The target is a tetratricopeptide repeat protein from Actinomycetes. Its binding site spans several helices and their connecting loops, mixing hydrophobic patches with charged side chains.

Target sequence: MGILEEYERGKLFFEYGDYITAAKILEPVVAESPDDVAPRLMLARAYYHSAQLRKSERELRLILDHDPAEHYAHLMLGRCLQRQSRHDEAQPHLRIAQAMGI

Starting nanobody: EVQLLESGGGEVQPGGSLRLSCAASGFRVSNYDMSWYRQAPGKQREWVSTIYSFGLTRYAESVKGRFTISRDNAKNTLYLQMSSLRAEDTAVYYCATDDDFAFPLSGPGKKYWGQGTLVTVKP

Computed backbone of the complex, before any changes:
């Protein structure tokens, strides 16, 4: 019903490993609150774990457009690019995450 | 590194007030959902309140109307303002992130917790 209830429902499906359903629930949540990192990061994770790697990459880059210092997003983007065999592109992001002291 | 440091606990009379603080480092509190939990002696840890990254808040029924969660993004600090305190509010209070700071490849995971701050409401 409301944005909060849908966000929590999406997180629940993510926690149960139903990443495709989690992503479908989270898409309108992110659209309604596009500048918020937490729901967009959850959506990116849901895409990542359901092998929708280009969609995950797109969401992660949007997080970094908003907050270039978000180390979690750099780490995940690096891993997402690795899964696409784009290893040279992944390295700067992995280095940034490492340098931020996760 | 990610750290959460609670403070502000103490002894208080029934009906009194306290403000708990949770200083965060290693991440921006405004980017994540942040929660308070509490654990009374011999009891399981229970959820108290959450402030979501998009600014909305939720409260356990037992504290609704008496507790207020808030944050100061410039100080990277989470707060719990407690008023009308009762004996049943006696507990160690923990701040936590509801996001999994474990590796993003882990799937569902655990929360990051602070060390806790003790609130004692005198009988």
């Amino acid at each position: 019903m409301g944005i909060l209830e849908e966000y929590e429902r999406g997180k629940l499906f993510f926690e149960y490993g139903d990443y495709i359903t989690a992503a479908k629930i989270l898409e309108p949540v992110v659209a309604e609150s596009p500048d918020d990192v937490a729901p967009r990061l959850m959506l990116a994770r849901a895409y990542y774990h359901s092998a929708q790697l280009r969609k995950s990459e797109r969401e992660l880059r949007l997080i970094l457009d908003h907050d270039p210092a978000e180390h979690y997003a750099h780490l995940m983007l690096g891993r997402c690019l690795q899964r696409q065999s784009r290893h040279d592109e992944a390295q700067p992001h992995l280095r940034i995450a490492q340098a931020m002291g996760i | 590194e990610v750290q959460l440091l609670e403070s502000g606990g103490g002894e208080v009379q029934p009906g009194g007030s306290l403000r708990l603080s949770c200083a965060a480092s290693g991440f921006r509190v405004s980017n994540y959902d942040m929660s308070w939990y509490r654990q009374a002696p011999g009891k399981q840890r229970e959820w108290v309140s959450t402030i979501y990254s998009f600014g909305l808040t939720r409260y356990a029924e037992s504290v609704k109307g008496r507790f207020t969660i808030s944050r100061d993004n410039a100080k990277n600090t989470l707060y719990l303002q407690m008023s009308s305190l009762r004996a049943e509010d006696t507990a160690v209070y923990y701040c936590a992130t509801d996001d999994d700071f474990a590796f993003p490849l882990s799937g569902p995971g655990k929360k990051y917790w602070g060390q806790g701050t003790l609130v004692t409401v005198k009988p």

All structures and outcomes here come from computation, not measurement. Numbering runs sequentially along each chain rather than following an antibody scheme. Mutations are always in the binder, and each trial is built on and compared with the current lead, initially the starting nanobody.

## Trial 1

Arg28 forms a salt bridge with target Asp67, and Leu105 rests against target Tyr48 and Arg79. What does Arg28→Asn + Leu105→Val do?

Prediction: Computed binding is essentially unchanged, and the current lead stays. Asn28 hydrogen-bonds to Asp67 and Val105 keeps both partners, suggesting that each is an adequate substitute here.

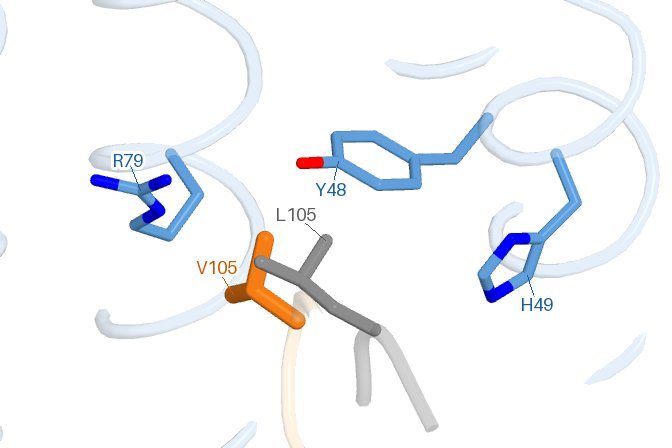
Leu105→Val near target Tyr48, His49 and Arg79, with the old side chain gray, the new orange and the target's residues blue. Each close-up shows one of several predicted models, with close polar atoms joined by dashes; a bond that most other predictions lack is treated as absent in the text.

## Trial 2

Asn31 touches target Val37 and hydrogen-bonds to target Asp67 and, backbone to backbone, Ala38. Phe103 grazes target Tyr72. How does Asn31→Arg + Phe103→Leu fare?

Prediction: The calculation strongly disfavors it. No reliable pose emerges, though arginine may be too long for asparagine's niche.

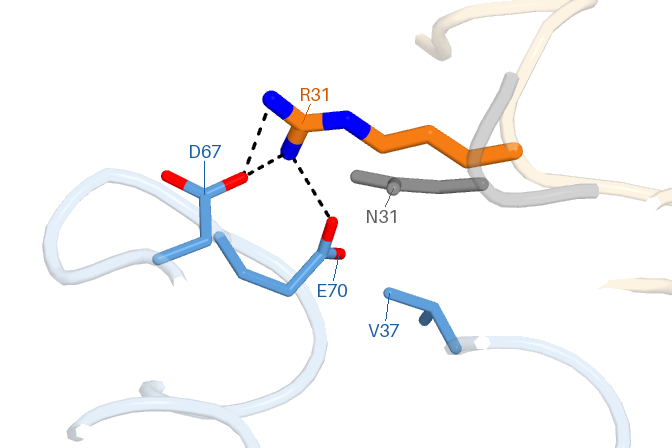
Asn31→Arg near target Val37, Asp67 and Glu70.

## Trial 3

Beside Asn31 and those same contacts, Tyr32 lies against target Leu41 and Glu70, hydrogen-bonding to the latter. What about Asn31→Met + Tyr32→Arg?

Prediction: Computed binding goes down, and the pose is uncertain. Disrupting hydrogen bonds to the target's acidic loop could be responsible.

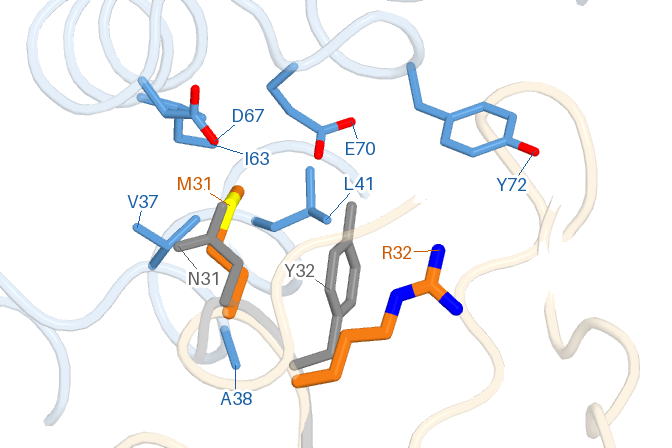
Asn31→Met + Tyr32→Arg near target Val37, Leu41, Asp67 and Glu70.

## Trial 4

Arg28 pairs with target Asp67, and Pro104 touches target Met76. Tyr52 covers target Leu4, Tyr7 and Glu8, hydrogen-bonding to the last. What follows from Arg28→Lys + Tyr52→Ile + Pro104→Val?

Prediction: The variant is predicted to bind far more weakly, with no dependable pose. Losing tyrosine's ring and hydroxyl is one possible cause.

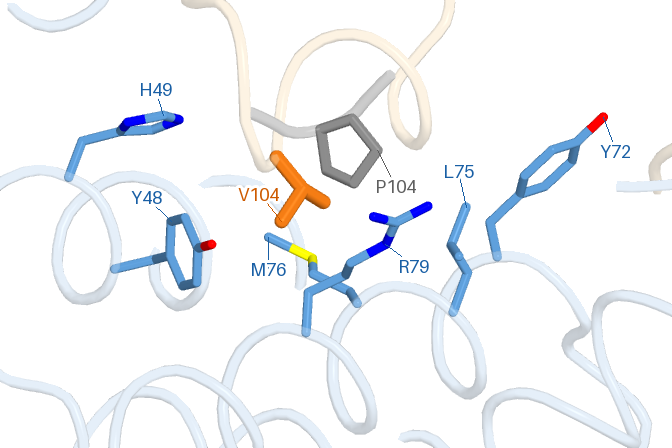
Pro104→Val near target Tyr72, Leu75 and Met76.

## Trial 5

Arg28 and Tyr52 still hold those contacts, while Ala102 brushes target Tyr72. How does Arg28→Lys + Tyr52→Leu + Ala102→Tyr compare?

Prediction: Computed binding drops sharply, leaving the contacts unresolved. Leucine may replace Tyr52 poorly, although this trial also shares Lys28 with the previous one.

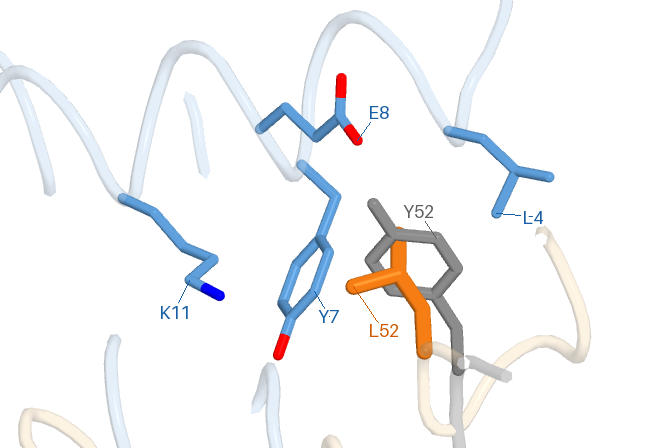
Tyr52→Leu near target Leu4, Tyr7 and Glu8.

## Trial 6

Gly55 has no stable partner, and Pro104 meets target Met76. What does Gly55→Ala + Pro104→Ile bring?

Prediction: The calculation favors the pair, which enters the current lead. Ile104 nestles against target Leu41, Arg45 and Tyr72, and its backbone hydrogen-bonds to Arg45. Ala55 finds no steady contact, so isoleucine's hydrophobic bulk is the likelier contributor, though it is not tested alone.

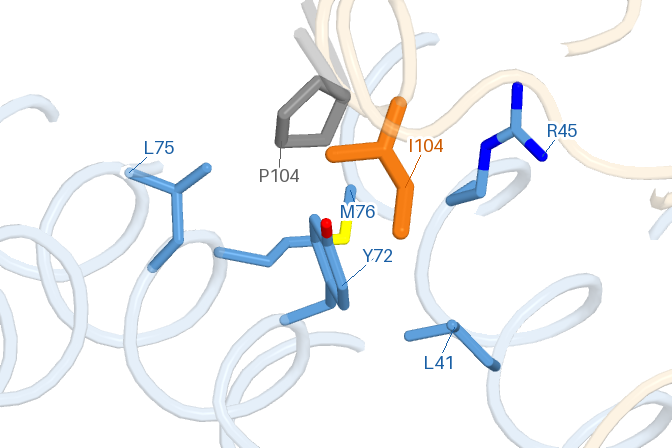
Pro104→Ile near target Leu41, Arg45 and Tyr72.

## Trial 7

Asn31 engages target Val37, Ala38 and Asp67, Phe101 touches target Tyr72, and Ile104 occupies its new patch. What happens with Asn31→Arg + Phe101→Asp + Ile104→Glu?

Prediction: Predicted affinity is much lower, without a trustworthy pose. Burying carboxylates against hydrophobic surface is probably costly, and Arg31 may contribute.

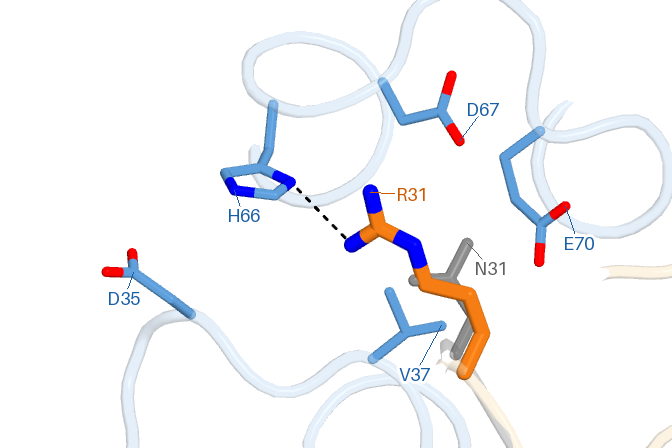
Asn31→Arg near target Val37, His66, Asp67 and Glu70.

## Trial 8

Tyr32 contacts target Leu41 and Glu70, while Pro108 sits against target Phe14, Glu15 and Tyr19. Where does Tyr32→Phe + Pro108→Lys leave the design?

Prediction: It is predicted to bind worse. Phe32 keeps Leu41 but, lacking a hydroxyl, loses Glu70, and Lys108 merely skims target Arg45. These losses apparently outweigh a new hydrogen bond between the binder's Gly107 backbone and Tyr19.

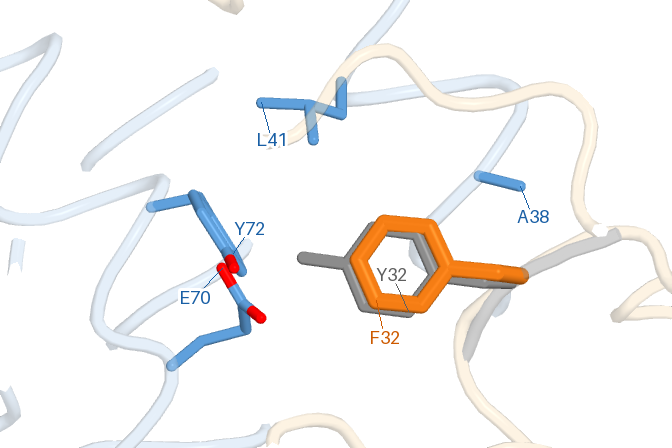
Tyr32→Phe near target Leu41 and Glu70.

## Trial 9

Leu56 touches target Leu4, Phe101 touches target Tyr72, and Gly109 has no lasting contact. What comes of Leu56→Gly + Phe101→Pro + Gly109→Pro?

Prediction: Computed binding goes up, and all three mutations carry forward. Gly56 gives up Leu4, Pro101 retains Tyr72, and Pro109 reaches target Phe14 and Glu15. New hydrogen bonds link binder Asn31 to target Glu70 and the binder's Ser106 backbone to target Arg45 and His49. The prolines may stiffen CDR3, the third binding loop, in a suitable shape.

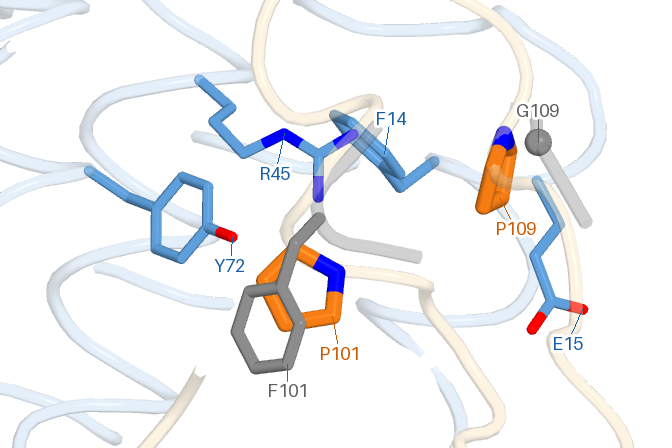
Gly109→Pro + Phe101→Pro near target Phe14, Glu15 and Tyr72.

## Trial 10

Arg28 bridges to target Asp67, and Gly107's backbone hydrogen-bonds to target Tyr19. What is the effect of Arg28→Tyr + Gly107→His?

Prediction: The pair is disfavored by the calculation. His107 contacts and hydrogen-bonds to Tyr19, and binder Leu105 gains target Tyr48, but Tyr28 only grazes target Ala69. Losing the salt bridge and binder Ser106's backbone bonds probably costs more.

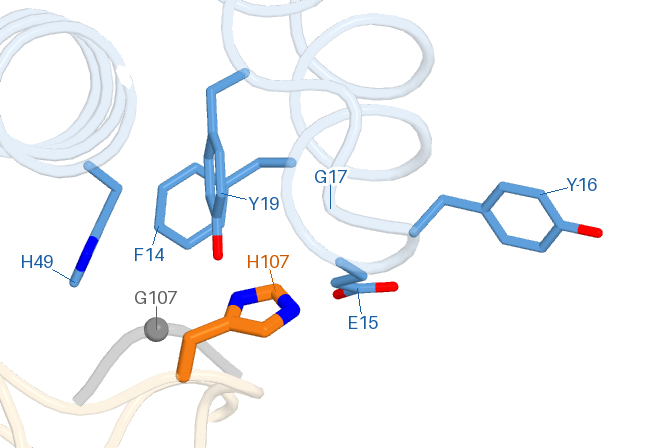
Gly107→His near target Tyr19 and His49.

## Trial 11

Leu105 now lies against target Leu75, Met76 and Arg79, its backbone bonded to target His49. With Arg28 still paired to target Asp67, how does Arg28→Thr + Leu105→Phe perform?

Prediction: Predicted affinity is lower. Phe105 keeps leucine's contacts and adds target Tyr48, but Thr28 hardly reaches Asp67, and binder Ser106 loses His49. The extra packing seemingly cannot repay the polar losses.

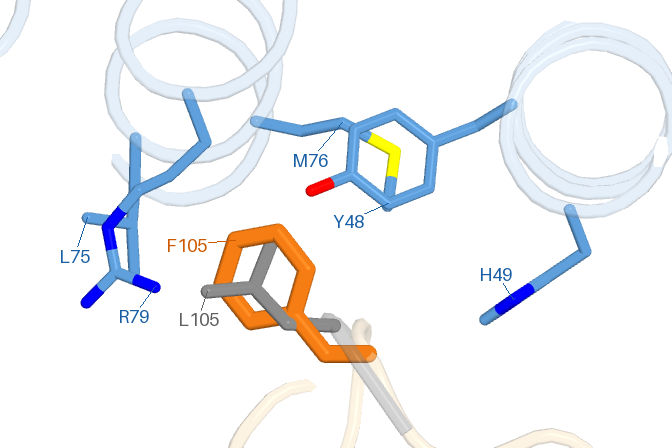
Leu105→Phe near target Tyr48, Leu75, Met76 and Arg79.

## Trial 12

Thr57 lacks a steady partner, and Pro108 now only brushes target Tyr19. What might Thr57→Pro + Pro108→Asp do?

Prediction: This design is predicted to bind more tightly and becomes the current lead. Neither new residue holds a target contact, so any explanation is indirect, perhaps loop shape. Binder Ser53 and Gly107 gain hydrogen bonds to target Asp36 and His49, respectively. Meanwhile, binder Asn31 loses target Ala38, and binder Arg58 loses target Glu5 and Glu8.

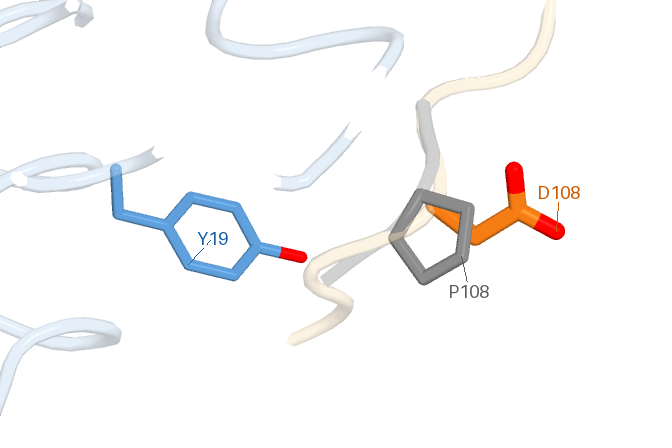
Pro108→Asp with target Tyr19.

## Trial 13

Asn31 touches target Val37 and hydrogen-bonds to target Asp67 and Glu70. Tyr52 covers target Leu4 and Tyr7 and bonds to target Glu8. What about Asn31→Gly + Tyr52→Phe?

Prediction: Computed binding goes down. Phe52 preserves the packing, Gly31 makes a backbone bond to target Ala38, and binder Arg58 pairs with Glu8. However, both old side chains' hydrogen bonds vanish, as does binder Ser53's, suggesting that these polar links matter.

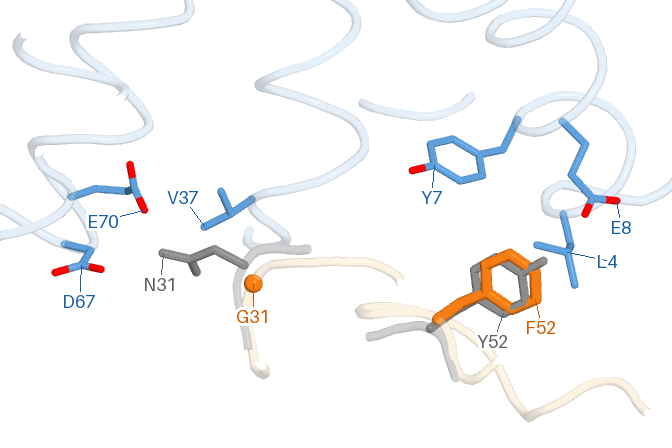
Tyr52→Phe + Asn31→Gly near target Glu8, Asp67 and Glu70.

## Trial 14

Leu105 leans on target Leu75, Met76 and Arg79 and bonds to target His49. Gly107's backbone bonds to target Tyr19 and His49. How does Leu105→Val + Gly107→Met fare?

Prediction: It is predicted to bind far worse. Val105 scarcely reaches Leu75, Met107 has no stable contact, binder Ser106 loses its backbone bonds, and binder Asp98 approaches the like-charged target Glu8. Valine's earlier tolerance points toward methionine distorting the loop, although that loop has since changed.

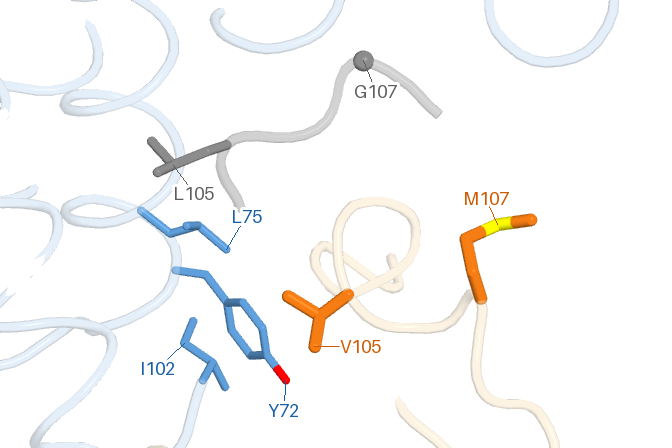
Leu105→Val + Gly107→Met with target Tyr72, Leu75 and Ile102, the old binder overlaid on the new pose.

## Trial 15

Tyr52 engages target Leu4, Tyr7 and Glu8, while Ser106's backbone bonds to target Arg45 and His49. What results from Tyr52→Arg + Ser106→Tyr?

Prediction: Computed binding falls steeply, and no convincing pose appears. Arginine may not reproduce the ring's packing, and Tyr106 may crowd its loop.

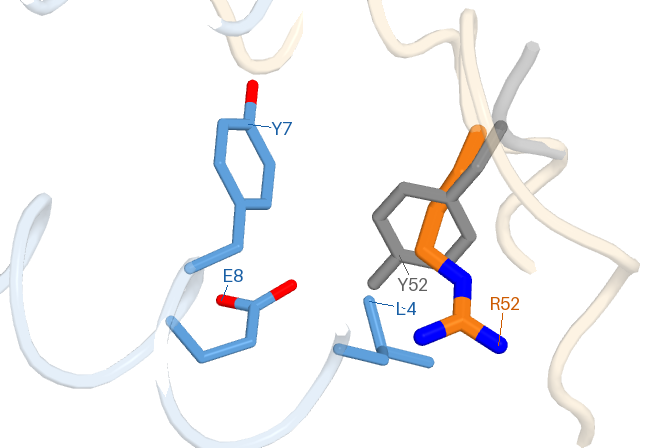
Tyr52→Arg near target Leu4, Tyr7 and Glu8, the variant overlaid on the earlier design's pose.

## Trial 16

Asn31 meets target Val37, Asp67 and Glu70, Tyr52 keeps the same partners, and Asp98 skims target Lys11. What does Asn31→Asp + Tyr52→Arg + Asp98→Ile do?

Prediction: The combination is heavily disfavored by the calculation. Without a reliable pose the cause is uncertain, but Asp31 would face acidic neighbors, and Tyr52's ring is again missing.

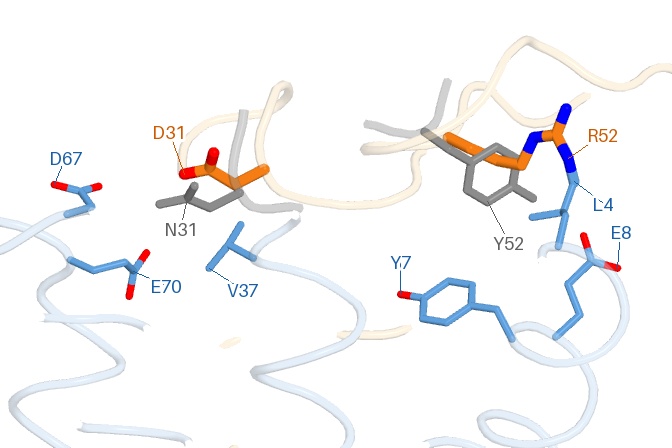
Asn31→Asp + Tyr52→Arg near target Tyr7, Glu8, Asp67 and Glu70.

## The resulting design

The best design comes from trial 12 and is predicted to bind far better than the start. It carries Gly55→Ala + Leu56→Gly + Thr57→Pro + Phe101→Pro + Pro104→Ile + Pro108→Asp + Gly109→Pro.

Final sequence: EVQLLESGGGEVQPGGSLRLSCAASGFRVSNYDMSWYRQAPGKQREWVSTIYSFAGPRYAESVKGRFTISRDNAKNTLYLQMSSLRAEDTAVYYCATDDDPAFILSGDPKKYWGQGTLVTVKP

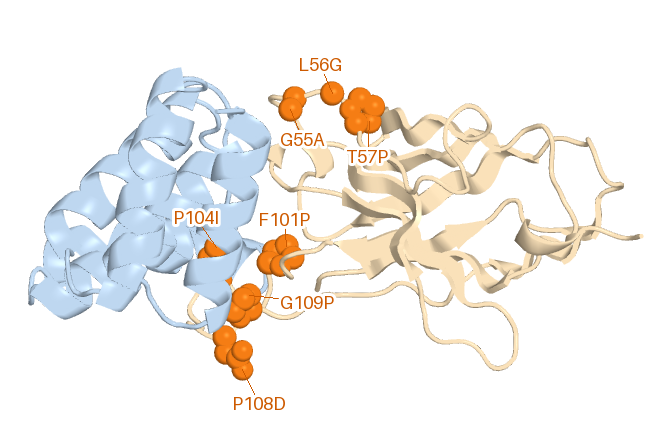
The final complex, with the target pale blue, the binder pale orange and changed side chains as orange spheres.

## What this target wants

The predictions favor hydrogen-bond donors facing target Asp67 and Glu70, supplied by binder Arg28, Asn31 and Tyr32. Around target Leu4 and Tyr7, they favor keeping binder Tyr52, which also bonds to target Glu8. Binder Phe54 adds aromatic packing, and binder Asp33 and Asp99 pair with target Lys11 and Arg45, although these positions go untested.

In CDR3, the favored pattern is aliphatic bulk at 104 and 105, prolines at 101 and 109, and small residues at 106 and 107, with the backbone bonding to target Tyr19, Arg45 and His49. Because mutations come in groups, individual preferences remain inferences. The calculations argue against replacing Asn31 or Tyr52, charging positions 101 and 104, enlarging 106 or 107, and trading polar links for extra packing.